# Changing a minibinder against Glutaredoxin-1

The target was Glutaredoxin-1 from Rhizophagus.

Target sequence: MSQIKDRVEKLIQTNPVMMFSKSFCPYCKKAKATLKELNVEPGICELDEDSEGRAIQDYLKEKTSQNTVPNIFIKGQHVGGCDDLLAAKDNGSLSKMIAAL

Starting minibinder: SVRRRYAGLSREEQFAALAAMDLGPARRMARRAAEKDPELGRRFREAIDEVMAADNEDEMFEKIVPMAELLVRVERLLN

The two are predicted to dock like this:
Amino acid sequence: MSQIKDRVEKLIQTNPVMMFSKSFCPYCKKAKATLKELNVEPGICELDEDSEGRAIQDYLKEKTSQNTVPNIFIKGQHVGGCDDLLAAKDNGSLSKMIAAL
Amino acid sequence: SVRRRYAGLSREEQFAALAAMDLGPARRMARRAAEKDPELGRRFREAIDEVMAADNEDEMFEKIVPMAELLVRVERLLN
């Protein structure tokens, strides 16, 4: 538990944009494409390919109330999933979040 | 028709149909459904989340069909 917490928090802290993902998920692919269009390279943790993936997902659910992927953080702040990222793009706030990267 | 949106589709077709579904509108439909039928709305929201929370690809595909069946019921309720 604390080892998982420490790992997740370090990933969030050290990656200006951090995305917890699953390689087979179409909405994770869409979120990656959206960030690529904005020339943003997120830190990516593919939970389905990680031996601690279930534990990480469980910790993220406790931390954010979100059990779904993608699970996205920008500058340490929880943005949410694909629909939240797209909404932020559409209203202009995403550009502001990433402008000082 | 709508009842067969995902049933009988190949996995490739199911993936394409899932990818084409806009999550924002789908989640809004679940909330509107819950105003009229709290249990149906809750079940649809949870079904969406279960697809999106699946541990592996096989599990995701297993959960698409129940979600699609609930979507049919939600669409009927709202129209």

All structures and binding effects here were computed rather than measured, so they may be mistaken.

## Around the target's Phe24 and Tyr27

The first step combined D22L+E57F. The binder's Asp22, in a loop, only grazed the target's Lys30, while Glu57 in helix 4 rested against the target's Phe24. The variant was predicted to lose much of its affinity.

No reliable bound arrangement emerged, so there were no new contacts to read. Both changes replaced a negative charge with a hydrophobic group, but their effects could not be separated. The starting sequence remained the working design.

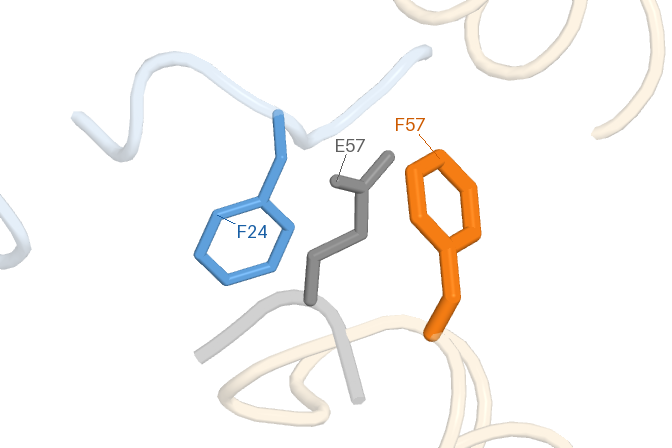
E57F beside the target's Phe24, with the variant laid onto the earlier design's pose, the old side chain in gray, the new one in orange and the target in blue. Each close-up shows one of several predicted models, with close polar atoms joined by dashes; the text counts only contacts that most of the models share.

Next came L23Y in helix 2, where the binder's leucine lay against the target's Tyr27 and Asp83. The change appeared highly detrimental to predicted binding.

Again the binder could not be placed with confidence. A tyrosine ring is longer and more rigid than leucine, and it may not have fitted between those target residues. Leu23 stayed.

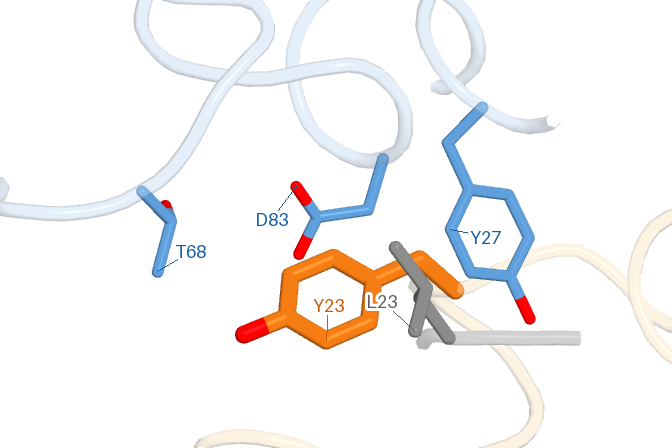
L23Y with the target's Tyr27, Thr68 and Asp83.

## Helix 3 and the target's loop at Thr68

M52L changed a helix 3 residue that touched the target's Tyr27 and Thr68 and shared a backbone-to-backbone hydrogen bond with its Val69. With this change, predicted affinity for the target improved greatly.

Leu52 made the same contacts. Elsewhere, the binder's Met60 reached the target's Cys25, and its Ala53 drew away from the target's Thr68. Leucine has fewer rotatable bonds than methionine, so it may have filled the site while giving up less freedom on binding. M52L entered the working design.

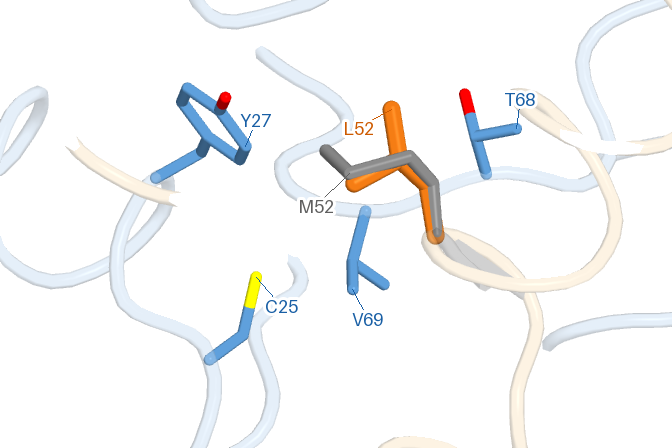
M52L among the target's Cys25, Tyr27, Thr68 and Val69.

One position along was A53I. The binder's Ala53 sat against the target's Asn67, and its backbone formed hydrogen bonds with the target's Lys22 and Gln57. Under A53I, modelled binding was worse.

Ile53 added contact with Thr68 but lost the bond to Gln57. Farther off, the binder gained a salt bridge from Asp22 to the target's Lys30 and a contact from Phe15 to its Lys29, while Ala19 and Met60 let go of the target's Pro26 and Cys25, respectively. The larger side chain probably shifted the binder in its seat, and the change was dropped.

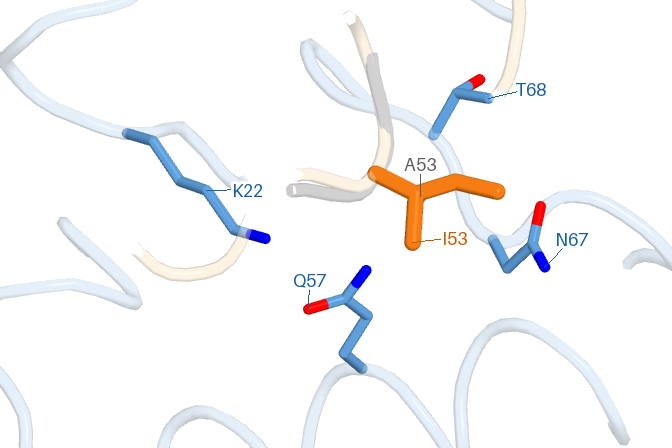
A53I with the target's Lys22, Gln57, Asn67 and Thr68.

## Tyr27 and the neighboring target loops

L18I altered helix 1, where the binder's Leu18 nestled against the target's Pro26 and Tyr27 and bonded to that tyrosine through its backbone. Against the target, this variant was predicted to perform far worse than the working design.

Ile18 kept the hydrogen bond but no longer packed against either ring, and the binder's Met60 moved from the target's Cys25 to Pro26. Isoleucine has the same atoms as leucine but branches closer to the backbone, which likely put its bulk in a less useful place. Leu18 was retained.

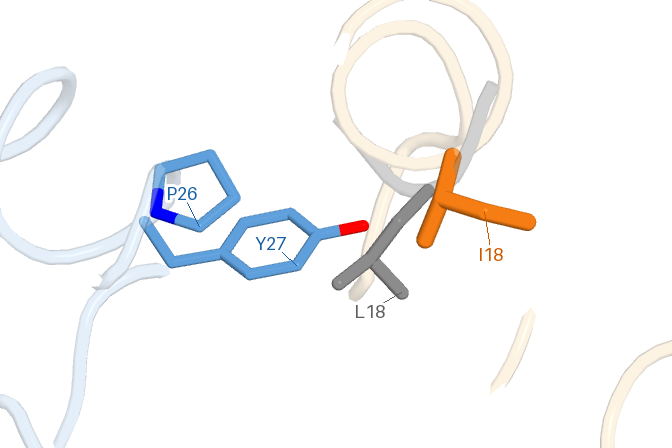
L18I beside the target's Pro26 and Tyr27.

M21Q fell in the loop after helix 1, where the binder's Met21 used its backbone to hydrogen-bond with the target's Tyr27. The resulting complex was expected to be much looser than that of the working design.

Gln21 preserved the bond, and the binder's Met60 picked up the target's Pro26, so the contacts did not explain the loss. Possibly a hydrophobic side chain helped support the loop in a way that a polar amide could not. Met21 stayed.

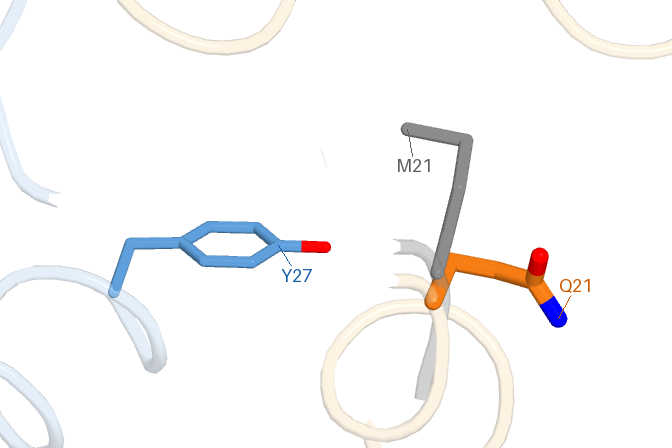
M21Q with the target's Tyr27.

A53T returned to the helix 3 alanine that met the target's Lys22, Gln57 and Asn67. The A53T variant lost affinity in the prediction.

Like isoleucine, threonine gained the target's Thr68 and gave up the bond to Gln57. Once more the binder's Phe15 reached the target's Lys29, while Ala19 and Met60 parted from the target's Pro26 and Cys25. A polar and a nonpolar replacement had behaved alike, suggesting that the trouble was added bulk branching next to the backbone. The working design kept Ala53.

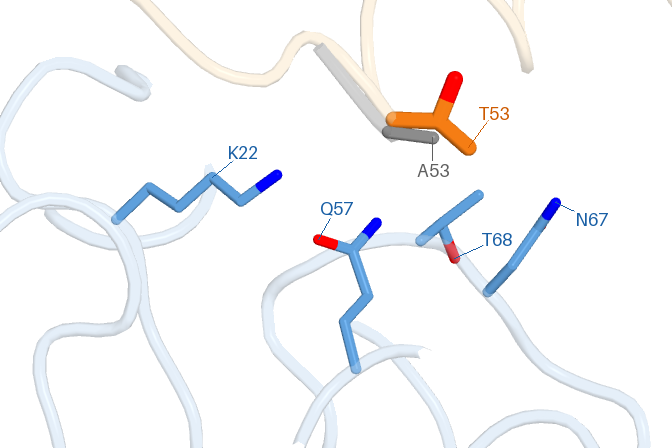
A53T with the target's Lys22, Gln57, Asn67 and Thr68.

L18I+L52G changed two binder leucines that both touched the target's Tyr27, with Leu18 also against its Pro26 and Leu52 against its Thr68. The pair appeared very damaging to computed binding.

Ile18 touched only Pro26, and Gly52 retained just the backbone bond to the target's Val69. The binder's residues 18 and 21 lost their hydrogen bonds to Tyr27, which instead met the binder's Ile48 and Val51. The packing around the tyrosine seemed to have reorganized. Since L18I had already done badly alone, the glycine's share was unclear, and neither change was kept.

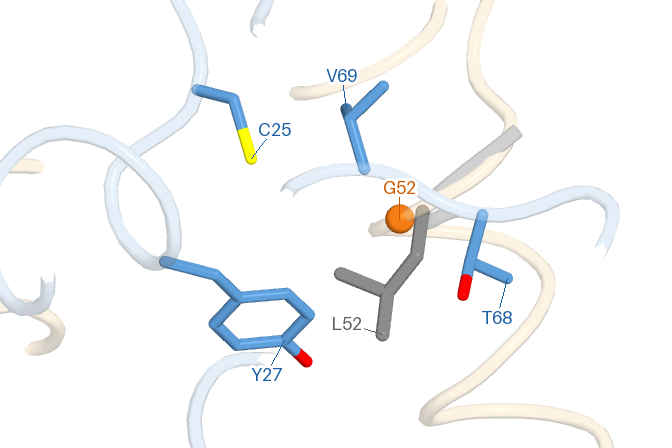
L52G among the target's Cys25, Tyr27, Thr68 and Val69.

## Helices 1 and 4 near the target's Phe24

F15W enlarged an aromatic residue in helix 1 that, in the working design, only brushed the target's Phe24 and Pro26. With tryptophan in place, predicted affinity improved.

Trp15 lay against the target's Pro26 and Lys29 and formed a hydrogen bond to the backbone of its Phe24, although the binder's Met60 lost touch with the target's Cys25. Tryptophan offers a broader ring and an NH donor that phenylalanine lacks, and both plausibly helped. F15W joined M52L in the working design.

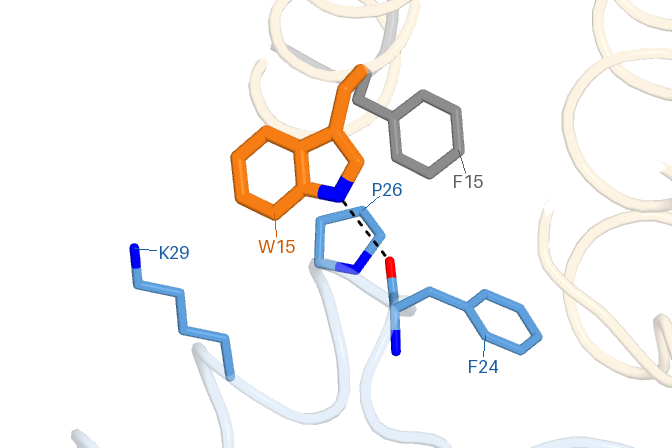
F15W with the target's Phe24, Pro26 and Lys29.

D58E lengthened an acidic side chain in the binder's helix 4 that had no lasting contact with the target. Under D58E, modelled binding was essentially unaffected.

Glu58 found no steady partner on the target either. Keeping the same charge outside the contact surface presumably changed little, and the working design continued with Asp58.

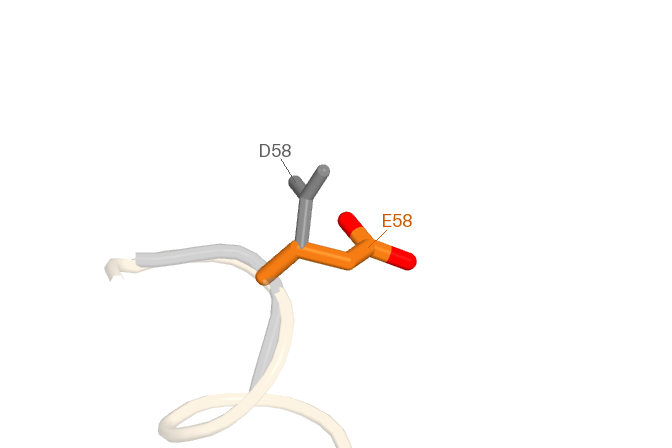
D58E, with no target residue close enough to be drawn.

## The rings of the target's Pro26 and Tyr27

L18M put an unbranched side chain in place of the binder leucine that covered the target's Pro26 and Tyr27. This variant performed worse than the working design in the predictions.

Met18 kept the packing against both rings and the backbone bond to Tyr27, so the contacts alone did not account for the decline. Taken with L18I, the result suggested that leucine's particular shape mattered, with methionine perhaps paying for its extra flexibility. Leu18 remained.

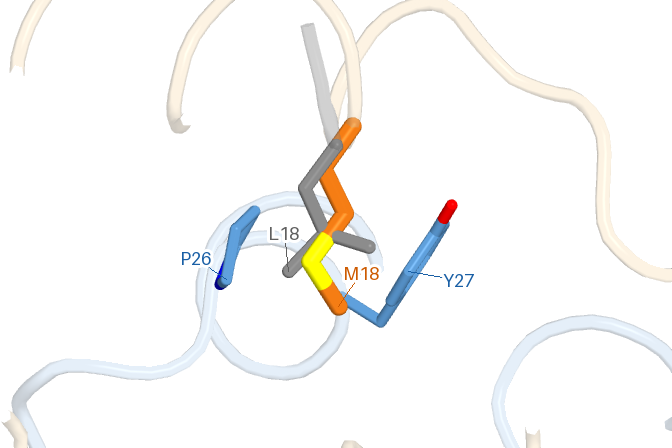
L18M beside the target's Pro26 and Tyr27.

W15F+L52G removed the binder tryptophan that met the target's Phe24, Pro26 and Lys29, along with the leucine side chain that touched its Tyr27 and Thr68. The modelled complex was likely far looser than with the working design.

Phe15 still touched Pro26 and Lys29 but could not make the bond to Phe24, and Gly52 held only its backbone bond to the target's Val69. As in the earlier glycine variant, the binder's residues 18 and 21 lost their bonds to Tyr27. That repetition hinted that Leu52 helped position the tyrosine, though both changes may have contributed to the loss. Both were discarded.

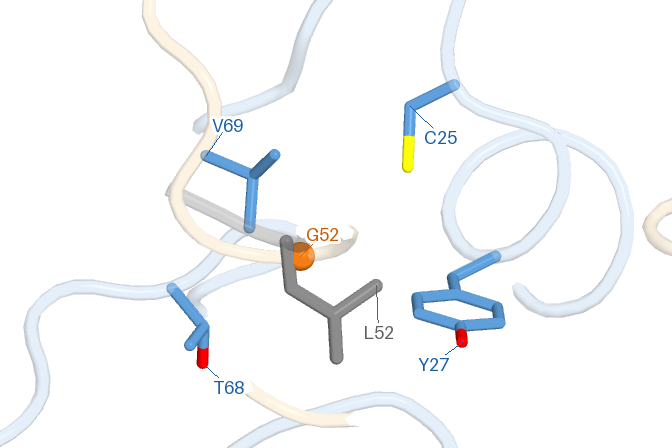
L52G, made alongside W15F, with the target's Cys25, Tyr27, Thr68 and Val69.

A19M replaced a helix 1 alanine whose methyl group rested on the target's Pro26. The variant suffered a large loss of predicted affinity.

Met19 still touched Pro26, as the binder's Met60 now did too. The binder's Trp15, however, lost its hydrogen bond to the target's Phe24 and simply leaned on that residue. Position 19 lies one helical turn from Trp15, so the longer side chain may have nudged the tryptophan out of alignment. Ala19 stayed.

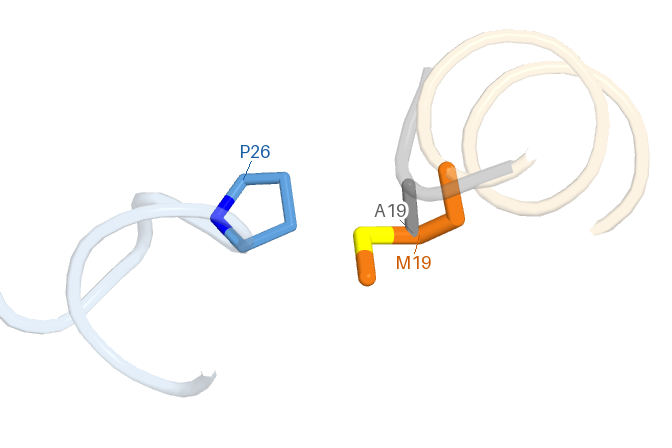
A19M next to the target's Pro26.

M21L revisited the binder loop residue whose backbone bonded to the target's Tyr27. The change appeared inconsequential for predicted binding.

Leu21 maintained that bond. Because glutamine had also maintained it and fared much worse, the side chain's hydrophobic character seemed more important here than its exact shape. With no clear gain, the working design kept Met21.

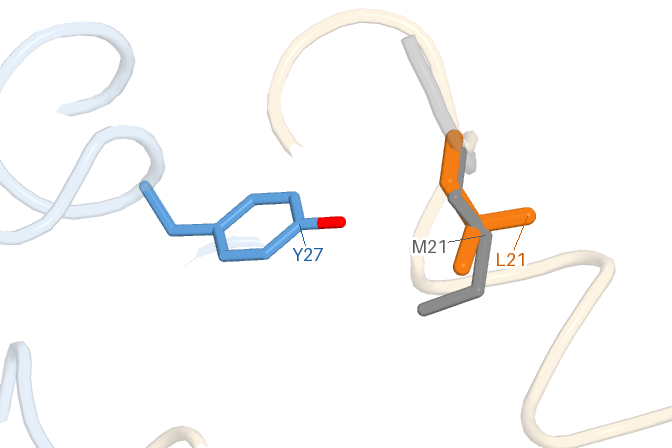
M21L with the target's Tyr27.

## Helices 3 and 4, at and behind the interface

V65P+A68F changed two residues in the binder's helix 4, neither in sustained contact with the target. With the pair in place, computed affinity improved.

Pro65 and Phe68 made no steady target contacts either, leaving the gain unexplained by the interface. Proline can bend a helix and phenylalanine can fill internal space, so the binder's own fold may have adjusted. Neither change was tested alone, and they entered the working design together.

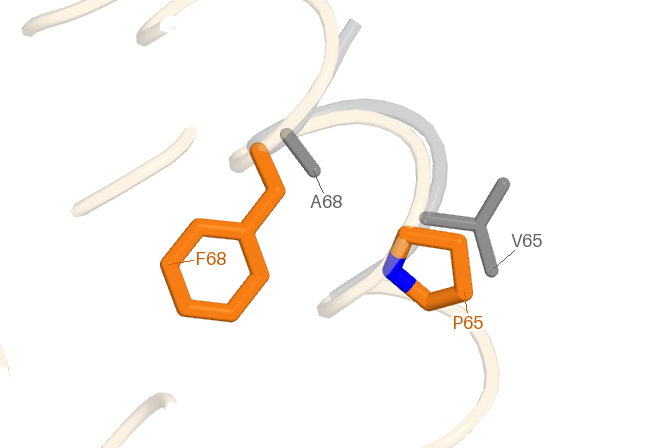
V65P+A68F, with no target residue close enough to be drawn.

L52F introduced a ring where the binder's leucine met the target's Tyr27 and Thr68 and bonded to the backbone of its Val69. Under L52F, predicted binding was far worse.

Phe52 preserved those contacts and also reached the target's Cys25, but the binder's Leu18 stopped packing against Tyr27. The ring may have overfilled the site, gaining a contact at the expense of the fit nearby. The change was set aside.

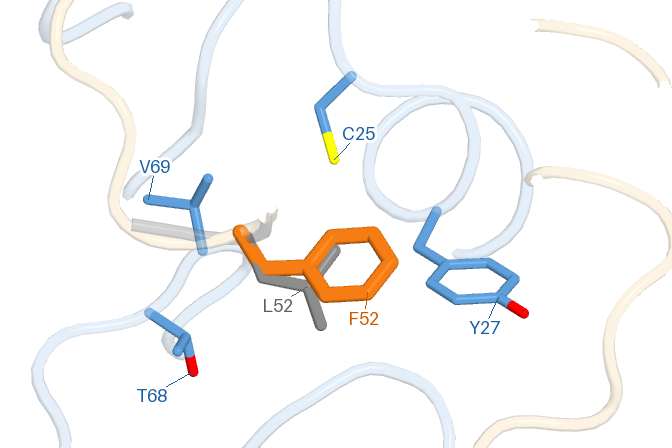
L52F among the target's Cys25, Tyr27, Thr68 and Val69.

L52M restored the original methionine in place of the same leucine, against the target's Tyr27 and Thr68. The variant was predicted to perform worse than the working design.

Met52 had the same partners, including the backbone bond to the target's Val69, so the difference probably lay in finer fit or flexibility. The result agreed with the earlier M52L step, and Leu52 stayed.

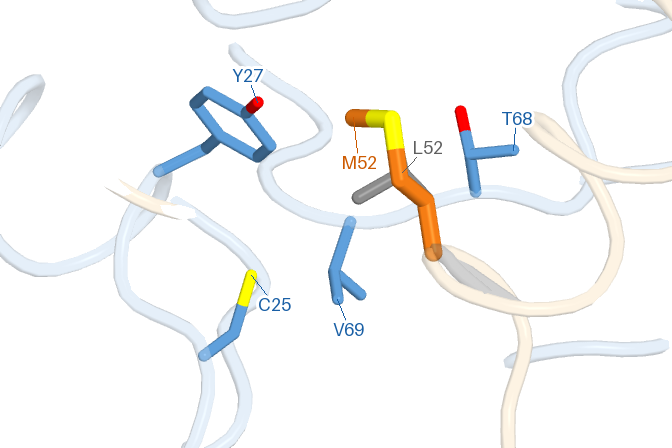
L52M among the target's Cys25, Tyr27, Thr68 and Val69.

## The whole interface

The best design carried F15W+M52L+V65P+A68F. It was predicted to bind far better than the starting minibinder, and its interface was modelled with confidence.

Final sequence: SVRRRYAGLSREEQWAALAAMDLGPARRMARRAAEKDPELGRRFREAIDEVLAADNEDEMFEKIPPMFELLVRVERLLN

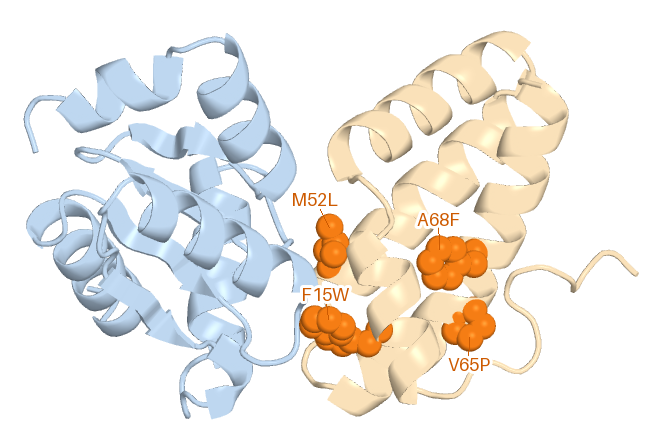
The whole final complex, with the target in pale blue, the binder in pale orange and the side chains that differ from the start as orange spheres.

The predictions favored a binder that surrounded the target's Tyr27 with well-fitted hydrophobic side chains. Leucine at binder positions 18, 23 and 52 beat every alternative tried. Beside the target's Pro26, they favored tryptophan at position 15, able both to pack and to bond to the target's Phe24 backbone, with a small alanine at 19. Alanine was also preferred at 53, where the binder's backbone met the target's Lys22 and Gln57, while position 21 accepted either methionine or leucine.

Around this center, the final model had salt bridges from the binder's Arg27 and Asp55 to the target's Asp83 and Arg54, respectively. The binder's Asp49 lay against the target's Thr68, and its Glu57 and Met60 against the target's Phe24, though none of these positions was tested alone. Away from the contact surface, Pro65 and Phe68 were favored as a pair.

The predictions argued against extra bulk at binder positions 19 and 53, aromatic rings at 23 and 52, a polar amide at 21, and isoleucine or methionine at 18. Glycine at 52 appeared only in paired changes, both of which fared badly. Overall, they favored side chains that fitted closely while leaving the neighboring packing and backbone hydrogen bonds intact.